The target was a DUF3263 domain-containing protein from Rhodococcus opacus, possibly one domain of a longer chain. The site combined a largely hydrophobic stretch of helix and loop with charged residues around its edge. The binder was an antibody Fv. All structures and binding effects described here were computed, and none was measured in a laboratory.

Target: MNRTDRQIARFVVMWAPFGWPPEDNAFVEFGMTSERLYSRCIEIIAVARRNHDLAHEEQTLVSRLAAVLMRRRVARLSERVA

Starting design: VH: QVQLQESGPGLVKPSETLSLTCTVSGGSISREFVIWGWIRQPPGKGLEWIGSIIGGRYTNYNPSLKSRVTISVDTSKNQFSLKMNSMTAADTAVYYCARSDIEFDESSGGNAITSFGYWGQGTLVTVSS VL: QSALTQPPSVSGAPGQRVAISCTGSSANIGAGEYVHWYQQLPRTAPKLLIYGNNKRPSGVPDRFSGSQSGTSASLVITGLQPEDEADYFCQSWDSSLRATVFGTGTKVTVL

Backbone model:
Amino acid sequence: MNRTDRQIARFVVMWAPFGWPPEDNAFVEFGMTSERLYSRCIEIIAVARRNHDLAHEEQTLVSRLAAVLMRRRVARLSERVA
Amino acid sequence: QVQLQESGPGLVKPSETLSLTCTVSGGSISREFVIWGWIRQPPGKGLEWIGSIIGGRYTNYNPSLKSRVTISVDTSKNQFSLKMNSMTAADTAVYYCARSDIEFDESSGGNAITSFGYWGQGTLVTVSS
Amino acid sequence: QSALTQPPSVSGAPGQRVAISCTGSSANIGAGEYVHWYQQLPRTAPKLLIYGNNKRPSGVPDRFSGSQSGTSASLVITGLQPEDEADYFCQSWDSSLRATVFGTGTKVTVL
Repeated sequence: MNRTDRQIARFVVMWAPFGWPPEDNAFVEFGMTSERLYSRCIEIIAVARRNHDLAHEEQTLVSRLAAVLMRRRVARLSERVA
Repeated sequence: QVQLQESGPGLVKPSETLSLTCTVSGGSISREFVIWGWIRQPPGKGLEWIGSIIGGRYTNYNPSLKSRVTISVDTSKNQFSLKMNSMTAADTAVYYCARSDIEFDESSGGNAITSFGYWGQGTLVTVSS
Repeated sequence: QSALTQPPSVSGAPGQRVAISCTGSSANIGAGEYVHWYQQLPRTAPKLLIYGNNKRPSGVPDRFSGSQSGTSASLVITGLQPEDEADYFCQSWDSSLRATVFGTGTKVTVL
């Protein structure tokens, strides 16, 4: 993984116990809105899954990132049904 | 071994600001995937989460207290602190600092597990004129 | 109204089984948020007893067990001992409040 993708993934995974990172934290760290951060994480996962040379630590980080995105997607679908 | 010790005044006057410090030994306050928290317990009552700092960088506060709470770090002293403005008698409690290690549950596809495995001994703060 | 409700007290004789309920909602336990349990001996700090619904930290006896179903969780103590007399608190995350929440607490009395 490139350095920026790793930094974004670690940031999102560190926030995972509290849900999605707050918008002001995402803006300060990466200049991104909440929605742009989500779209960027989708891109990071797609690129990482095509990379057969990922270290074990990077594979683990990507798996954890994917779990966070899935929880966010389910939560937003539940909000629309309510 | 990780150890946490609260320090600060035991008595605070109404409307004043509480300032508490947690001194950490046996681990870095800035370690990633570690959560440092403040939790309080009024005498004879339950526990209330005040707020946390994630990896020594990102604060997350109980929304019911957020307007008057600040959690900060001093990495040179390996300490994190709580400031709480506008104290009232309802804020009389034992104040704990605590640590949670973020674990990831492989059986759930990697969902985060956070529990407070390390606690200070607590410090009683009384708000009285 | 607390987000996690526990019975105020339960009691049992030595050797008996007691169970402590933790009743939550769709915003916490029912949303798949983990439940943790803490034991608090008199005049001491809480101690982590069960985490991740059903996992025991090193040093916690296997007579303590946890489970979760629907919007509720349970802590079970088998082979009740005098030293188990304490307050017990459940804890989870509440996505609606955006807060870590603790249960109302249960006093276990050993008869």

Numbering runs sequentially along each chain rather than following an antibody scheme. Binder residues carry the prefix VH or VL, and unprefixed residues belong to the target.

In the starting model, the VH loops covered the target's V13, M14, W15, A16, P17 and F18, and VL W93 also lay against F18. Salt bridges joined VH E32 to R10, VH R57 to E29 and VL E33 to R71. Each step was compared with the parent, the best design up to that point.

## Step 1: VH Y58V

With VH Y58V, predicted affinity decreased sharply. The tyrosine in CDR-H2 had rested against F11, M14, W15 and E29, whereas the variant could not be placed reliably on the target. A short valine probably could not span the surface that the ring had covered. The starting design remained the parent.

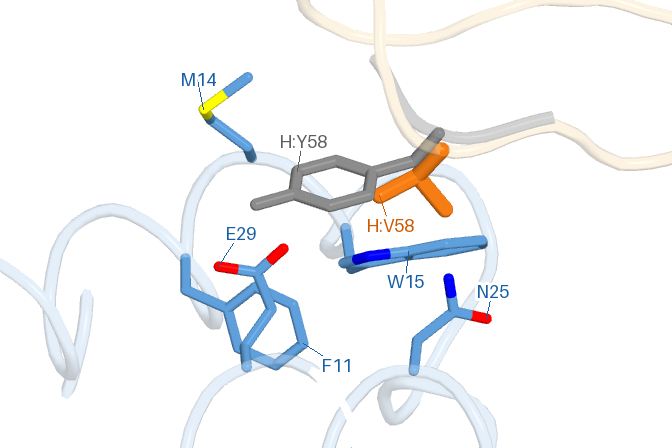
VH Y58V laid onto the earlier pose near F11, M14, W15, N25 and E29, with the old side chain gray, the new one orange and target residues blue. Only one of the repeated predictions is pictured each time, with dashes for its possible hydrogen bonds; the text follows the consensus of the predictions, so the two can differ.

## Step 2: VH A112L

VH A112L ranked worse and was dropped. The CDR-H3 alanine had sat against A16 and P17. With leucine, the Fv bound differently in the model, and this position met R73 and V74. The original spot may have been too tight for a larger side chain.

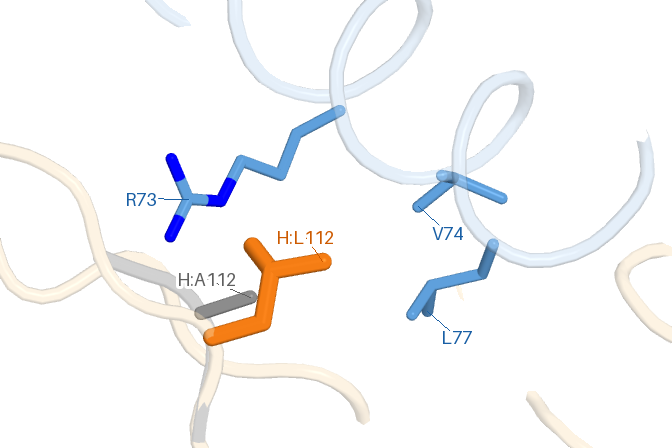
VH A112L near R73, V74 and L77, with the old binder laid onto the new pose.

## Step 3: VH F33Y

Computed binding went down steeply with VH F33Y, and the parent was kept. The CDR-H1 phenylalanine had lain on V13 and M14, but the variant gave no dependable pose. Tyrosine adds only a hydroxyl, and the contacts did not explain so large a loss.

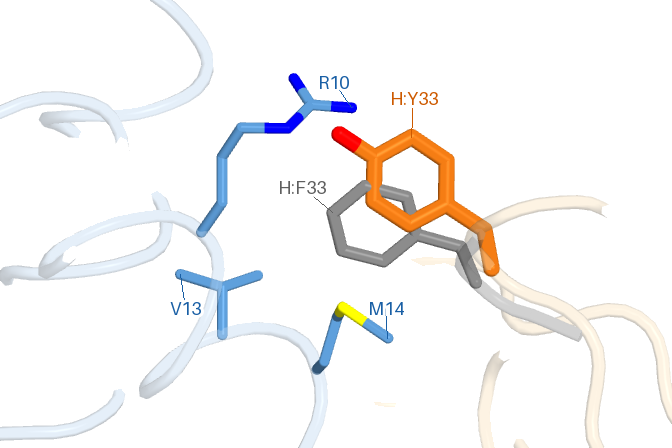
VH F33Y laid onto the earlier pose beside R10, V13 and M14.

## Step 4: VH E32D + VH F33Y + VH G109Y

VH E32D + VH F33Y + VH G109Y underperformed in silico and was set aside. The shorter VH D32 still touched M14 but lost the salt bridge to R10. VH Y33 held the ring's place on V13 and M14 this time. VH Y109 reached M70 and R71, where glycine had only grazed S63 and A67. VH N111 gained a hydrogen bond to R71, while contacts with A16, P17 and F18 thinned. The lost bridge was one plausible cost among several.

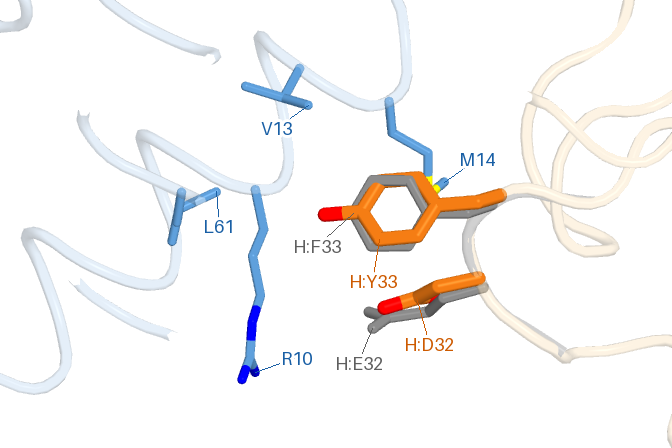
VH F33Y and VH E32D with R10, V13, M14 and L61.

## Step 5: VH I102L

Predicted affinity increased with VH I102L, which became the parent. Both isomers touched P17 from CDR-H3. VH E32 added packing against R10, and VH I35 lost touch with P17. Moving the side-chain branch away from the backbone may have eased the loop's fit, though the contacts offered no clear explanation.

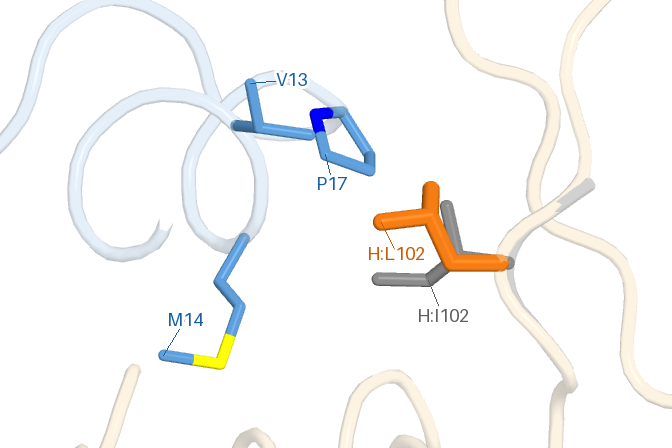
VH I102L with V13, M14 and P17.

## Step 6: VL W93L

VL W93L ranked far worse and was not kept. The CDR-L3 tryptophan had lain against F18, but the Fv shifted to another pose, with the leucine on V81. In this parent, the broad ring apparently helped hold the Fv over F18.

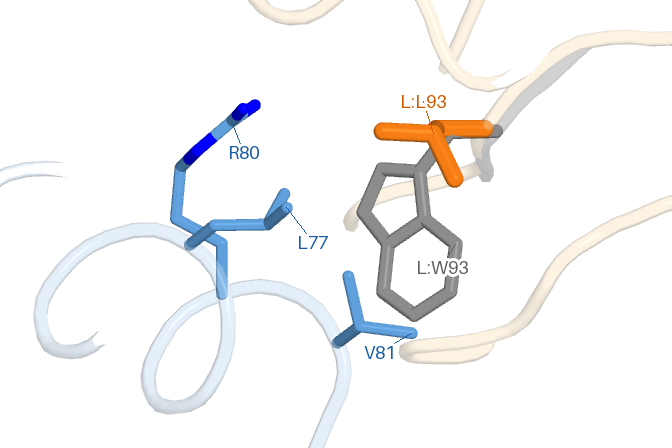
VL W93L near L77, R80 and V81, with the old binder laid onto the new pose.

## Step 7: VH F33W + VH I54V + VH L102M

For VH F33W + VH I54V + VH L102M, computed binding went down, so the parent stayed. VH W33 added R10 to the ring's contacts with V13 and M14, and VH M102 reached M14 as well as P17. The smaller VH V54 in CDR-H2 kept M14 and F18 but lost W15. VH A112 also left A16, and VH E32 no longer packed against R10. Extra reach at two positions may not have offset these losses.

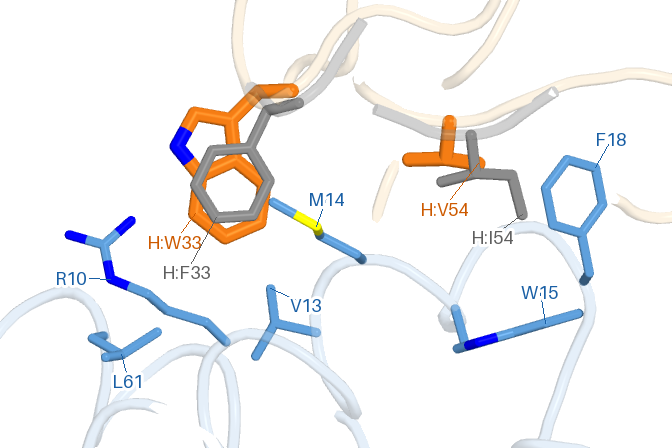
VH F33W and VH I54V with R10, V13, M14, W15, F18 and L61.

## Step 8: VH L102W + VH G109P + VH G110E

VH L102W + VH G109P + VH G110E ranked worse and was discarded. The tryptophan covered V13 in addition to P17. Both glycines had skimmed A67; the proline did likewise, and the glutamate pressed against it. VH Y58 gained a hydrogen bond to E29, but VH A112 lost both A16 and P17. A bulkier, stiffer CDR-H3 may have lifted that alanine away.

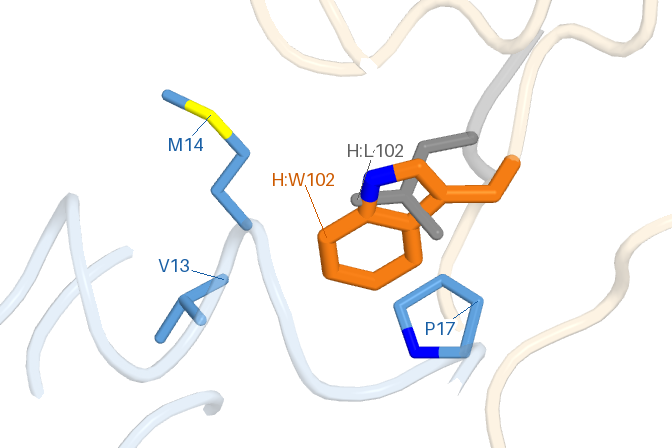
VH L102W with V13, M14 and P17.

## Step 9: VH F33Q + VH L102I + VH F104P

Predicted affinity decreased with VH F33Q + VH L102I + VH F104P, and none of these replacements was retained. The old side chains had covered V13, M14, P17 and R64. In a different pose, VH Q33 met M70, VH I102 met L77, and VH P104 met I42 and R73. Removing both rings that had rested on V13 probably loosened the original arrangement.

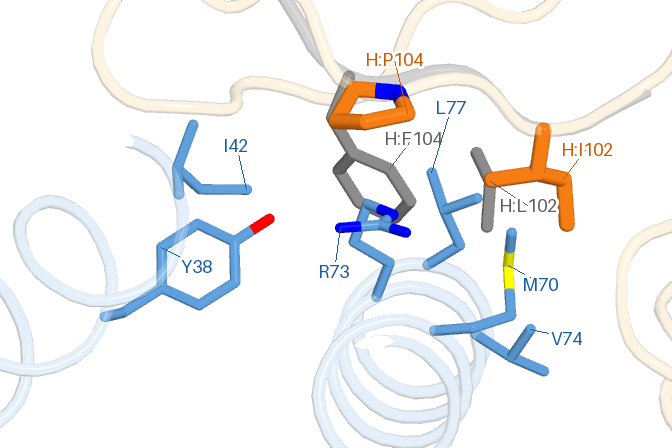
VH L102I and VH F104P near Y38, I42, M70, R73, V74 and L77, with the old binder laid onto the new pose.

## Step 10: VH F104L + VH G109M + VH N111Y

VH F104L + VH G109M + VH N111Y underperformed badly in silico, leaving the parent in place. VH L104 kept R64 but no longer reached V13. VH M109 only brushed A67 and R71, while VH Y111 turned a glancing contact with R71 into packing. VH I35 and VH I54 gained P17 but lost F18 and W15, respectively. The changes seemed to trade central hydrophobic contacts for peripheral ones, though no single replacement could be blamed.

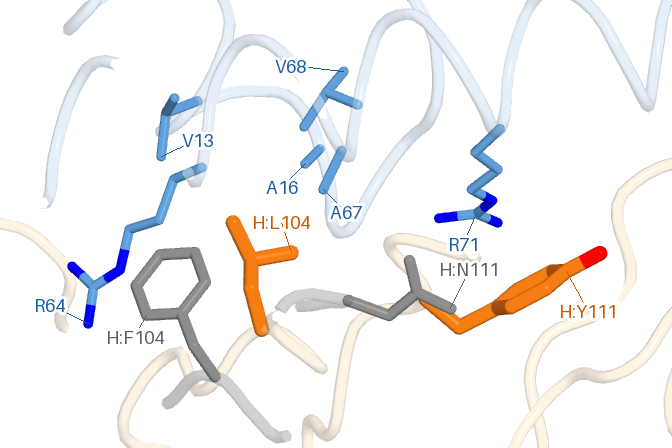
VH F104L and VH N111Y with V13, A16, R64, A67, V68 and R71.

## Step 11: VH A112V

Computed binding fell heavily with VH A112V, which was dropped. Alanine had fitted against A16 and P17, whereas valine yielded no reliable complex. Together with the leucine result, this suggested room for little more than a methyl group.

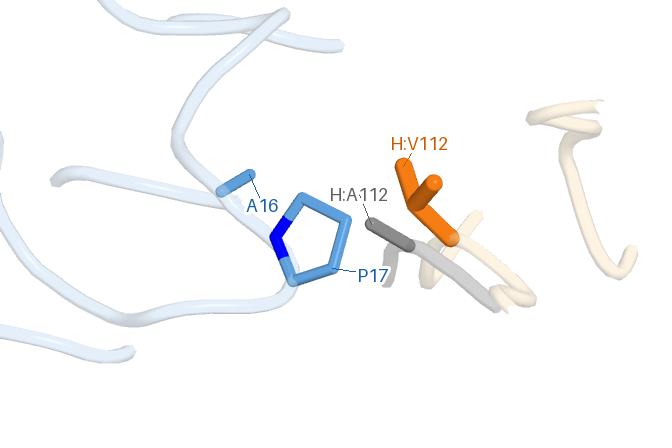
VH A112V laid onto the earlier pose beside A16 and P17.

## Step 12: VL G32Y

VL G32Y ranked about level with the parent and was not adopted. In CDR-L1, a faint contact with R71 became a backbone hydrogen bond. Such a bond needs no particular side chain, and the ring apparently added little.

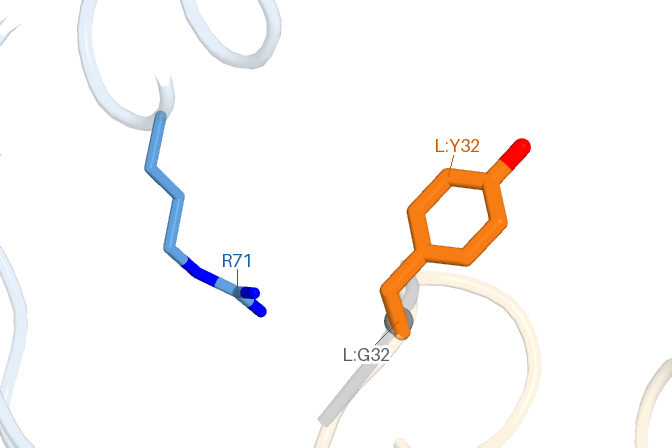
VL G32Y beside R71.

## Step 13: VH N111I

With VH N111I, predicted affinity decreased greatly, and the parent was kept. The asparagine had hardly touched R71, yet isoleucine brought a different pose in which it met M70 and R73. The old contact did not account for this; an effect on the shape of CDR-H3 was possible.

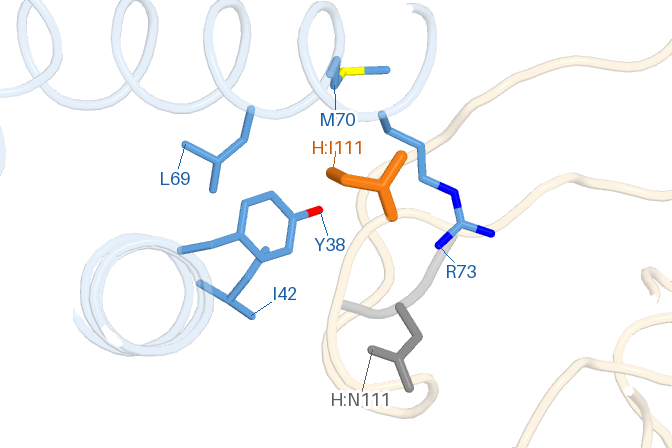
VH N111I near Y38, I42, L69, M70 and R73, with the old binder laid onto the new pose.

## Step 14: VH F33D + VH G110L + VL G32L

VH F33D + VH G110L + VL G32L ranked far worse and was discarded. The aspartate made no lasting contact where phenylalanine had covered V13 and M14, and neighboring VH E32 lost its salt bridge to R10. The former glycines engaged more firmly, VH L110 against A67 and VL L32 through a backbone hydrogen bond to R71. A charge facing a hydrophobic patch was the likeliest cost, although it was not tested alone.

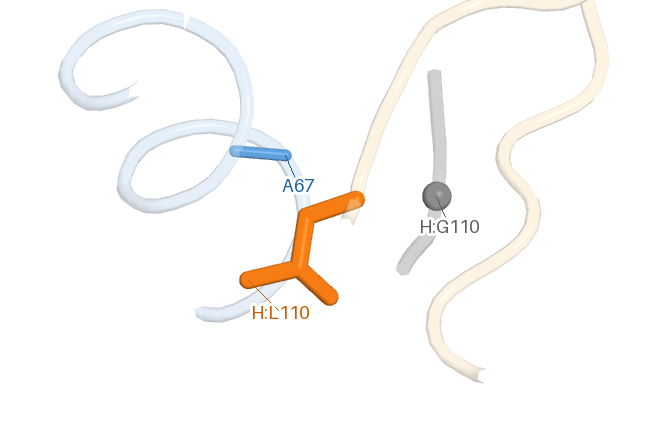
VH G110L beside A67.

## Step 15: VL G32E

Computed binding was essentially unchanged by VL G32E, so the parent stayed. Like glycine, the glutamate merely grazed R71. Opposite charges lay near each other, but no new salt bridge formed, perhaps because VL E33 already paired with that arginine.

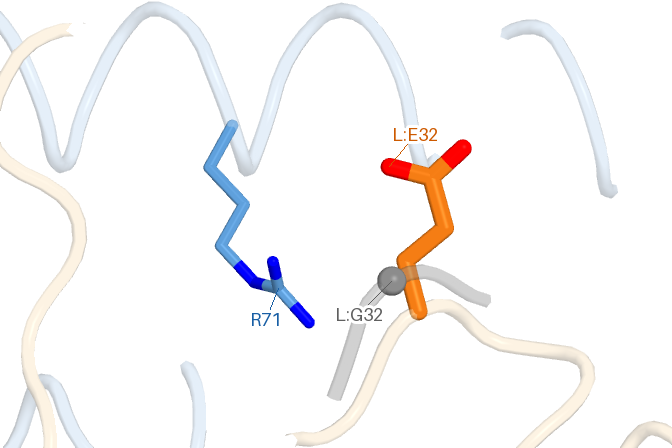
VL G32E beside R71.

## Step 16: VH T114S

VH T114S outperformed the parent in silico and was carried forward. Serine kept the CDR-H3 contact with P17, and VH Y58 gained a hydrogen bond to E29. Removing a methyl group may have let the Fv settle better. That bond had also appeared in lower-ranked variants, so it was not a sufficient explanation.

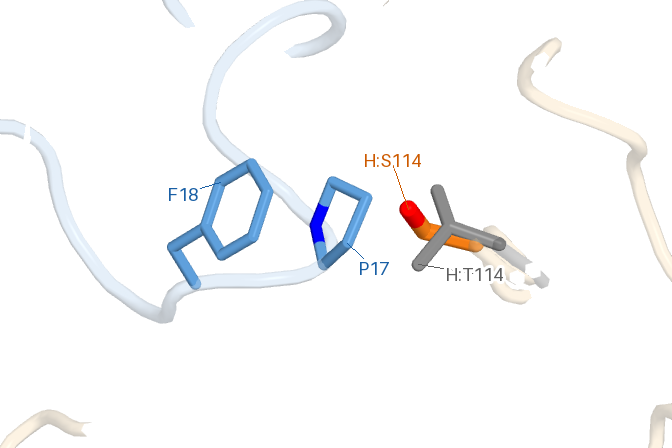
VH T114S with P17 and F18.

## Step 17: VH F33Y + VH L102G + VL W93L

Predicted affinity increased with VH F33Y + VH L102G + VL W93L, making this the parent. VH Y33 lay on V13 and M14, without the R10 contact that phenylalanine had by then acquired. VH G102 gave up P17, while VL L93 stayed on F18. Around them, VH I35 regained P17, framework residue VH W49 reached F18, and VL R98 met W15.

VH F33Y and VL W93L had each ranked far worse alone in earlier parents. Less bulk around P17 and F18 may have let neighboring residues close in, but no variant isolated the cause.

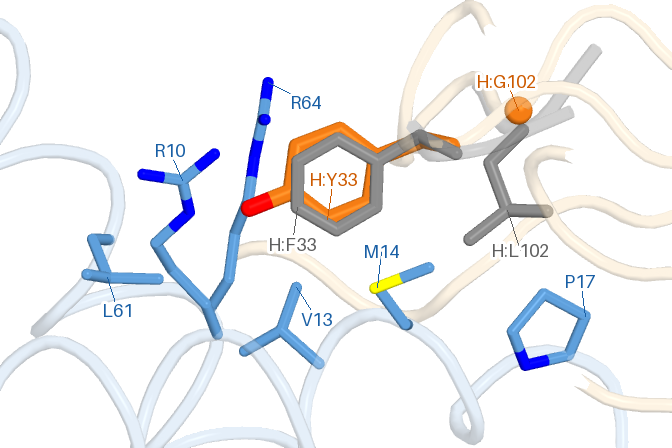
VH F33Y and VH L102G with R10, V13, M14, P17, L61 and R64.

## Step 18: VL E33W

VL E33W ranked about the same as the parent and was not kept. The CDR-L1 glutamate's salt bridge to R71 gave way to tryptophan packing against P17, F18, G19 and R71, while VL R98 lost W15. The gains and losses appeared to cancel.

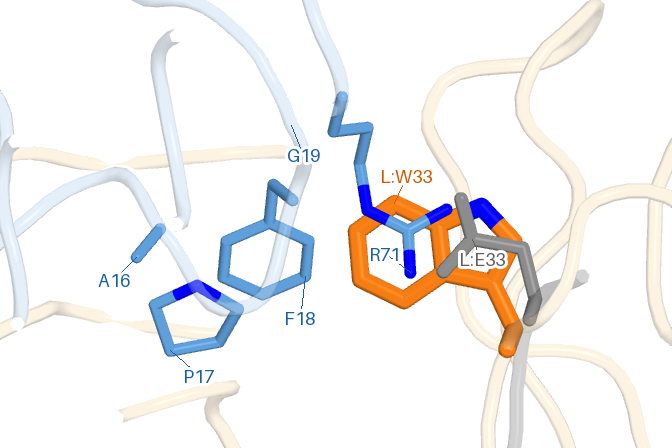
VL E33W with A16, P17, F18, G19 and R71.

## The final design

The best design came from step 17 and differed from the start by VH F33Y + VH I102G + VH T114S + VL W93L. It ranked far better than the starting design, and its interface was predicted with confidence.

Final design: VH: QVQLQESGPGLVKPSETLSLTCTVSGGSISREYVIWGWIRQPPGKGLEWIGSIIGGRYTNYNPSLKSRVTISVDTSKNQFSLKMNSMTAADTAVYYCARSDGEFDESSGGNAISSFGYWGQGTLVTVSS VL: QSALTQPPSVSGAPGQRVAISCTGSSANIGAGEYVHWYQQLPRTAPKLLIYGNNKRPSGVPDRFSGSQSGTSASLVITGLQPEDEADYFCQSLDSSLRATVFGTGTKVTVL

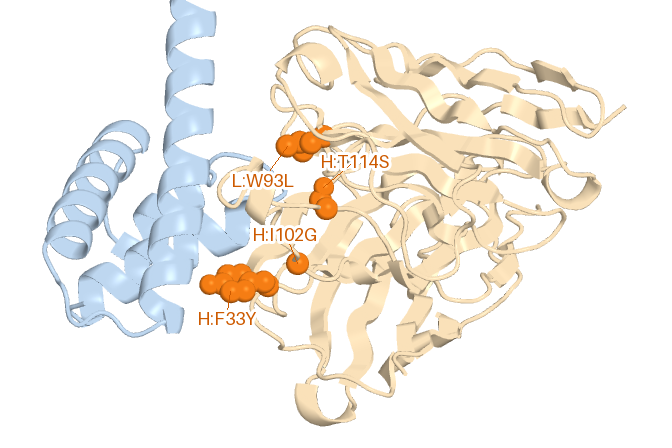
The whole final complex, with the target pale blue, the binder pale orange and side chains that differ from the start shown as orange spheres.

## What the target wanted

The predictions favored close hydrophobic coverage from V13 to F18. Aromatic rings at VH 33, VH 58 and VH 104 covered the helical part, with VH I54 on M14, W15 and F18. The evidence was most direct for VH Y58, since the other two rings were removed only in combinations. In the final model, VH I35, VH W49, VH S52, VH N60, VL L93 and VL R98 also surrounded F18.

Near A16 and P17, the models preferred small side chains: alanine at VH 112, serine at VH 114 and, in the final combination, glycine at VH 102. VH Y33 and VL L93 were favored only as part of that combination.

At the edge, the best model paired VH E32 with R10, VH R57 with E29, VH E106 with R64 and VL E33 with R71, although the last could be exchanged for aromatic packing at no clear predicted cost. VL 32 tolerated tyrosine or glutamate without benefit.

The predictions argued against enlarging VH A112, shrinking VH Y58 to valine or putting isoleucine at VH 111. They also disfavored every combination that placed glutamine or aspartate at VH 33 or replaced the glycines at VH 109 or VH 110. Added contacts at the edge did not improve computed binding when the hold on the hydrophobic center loosened.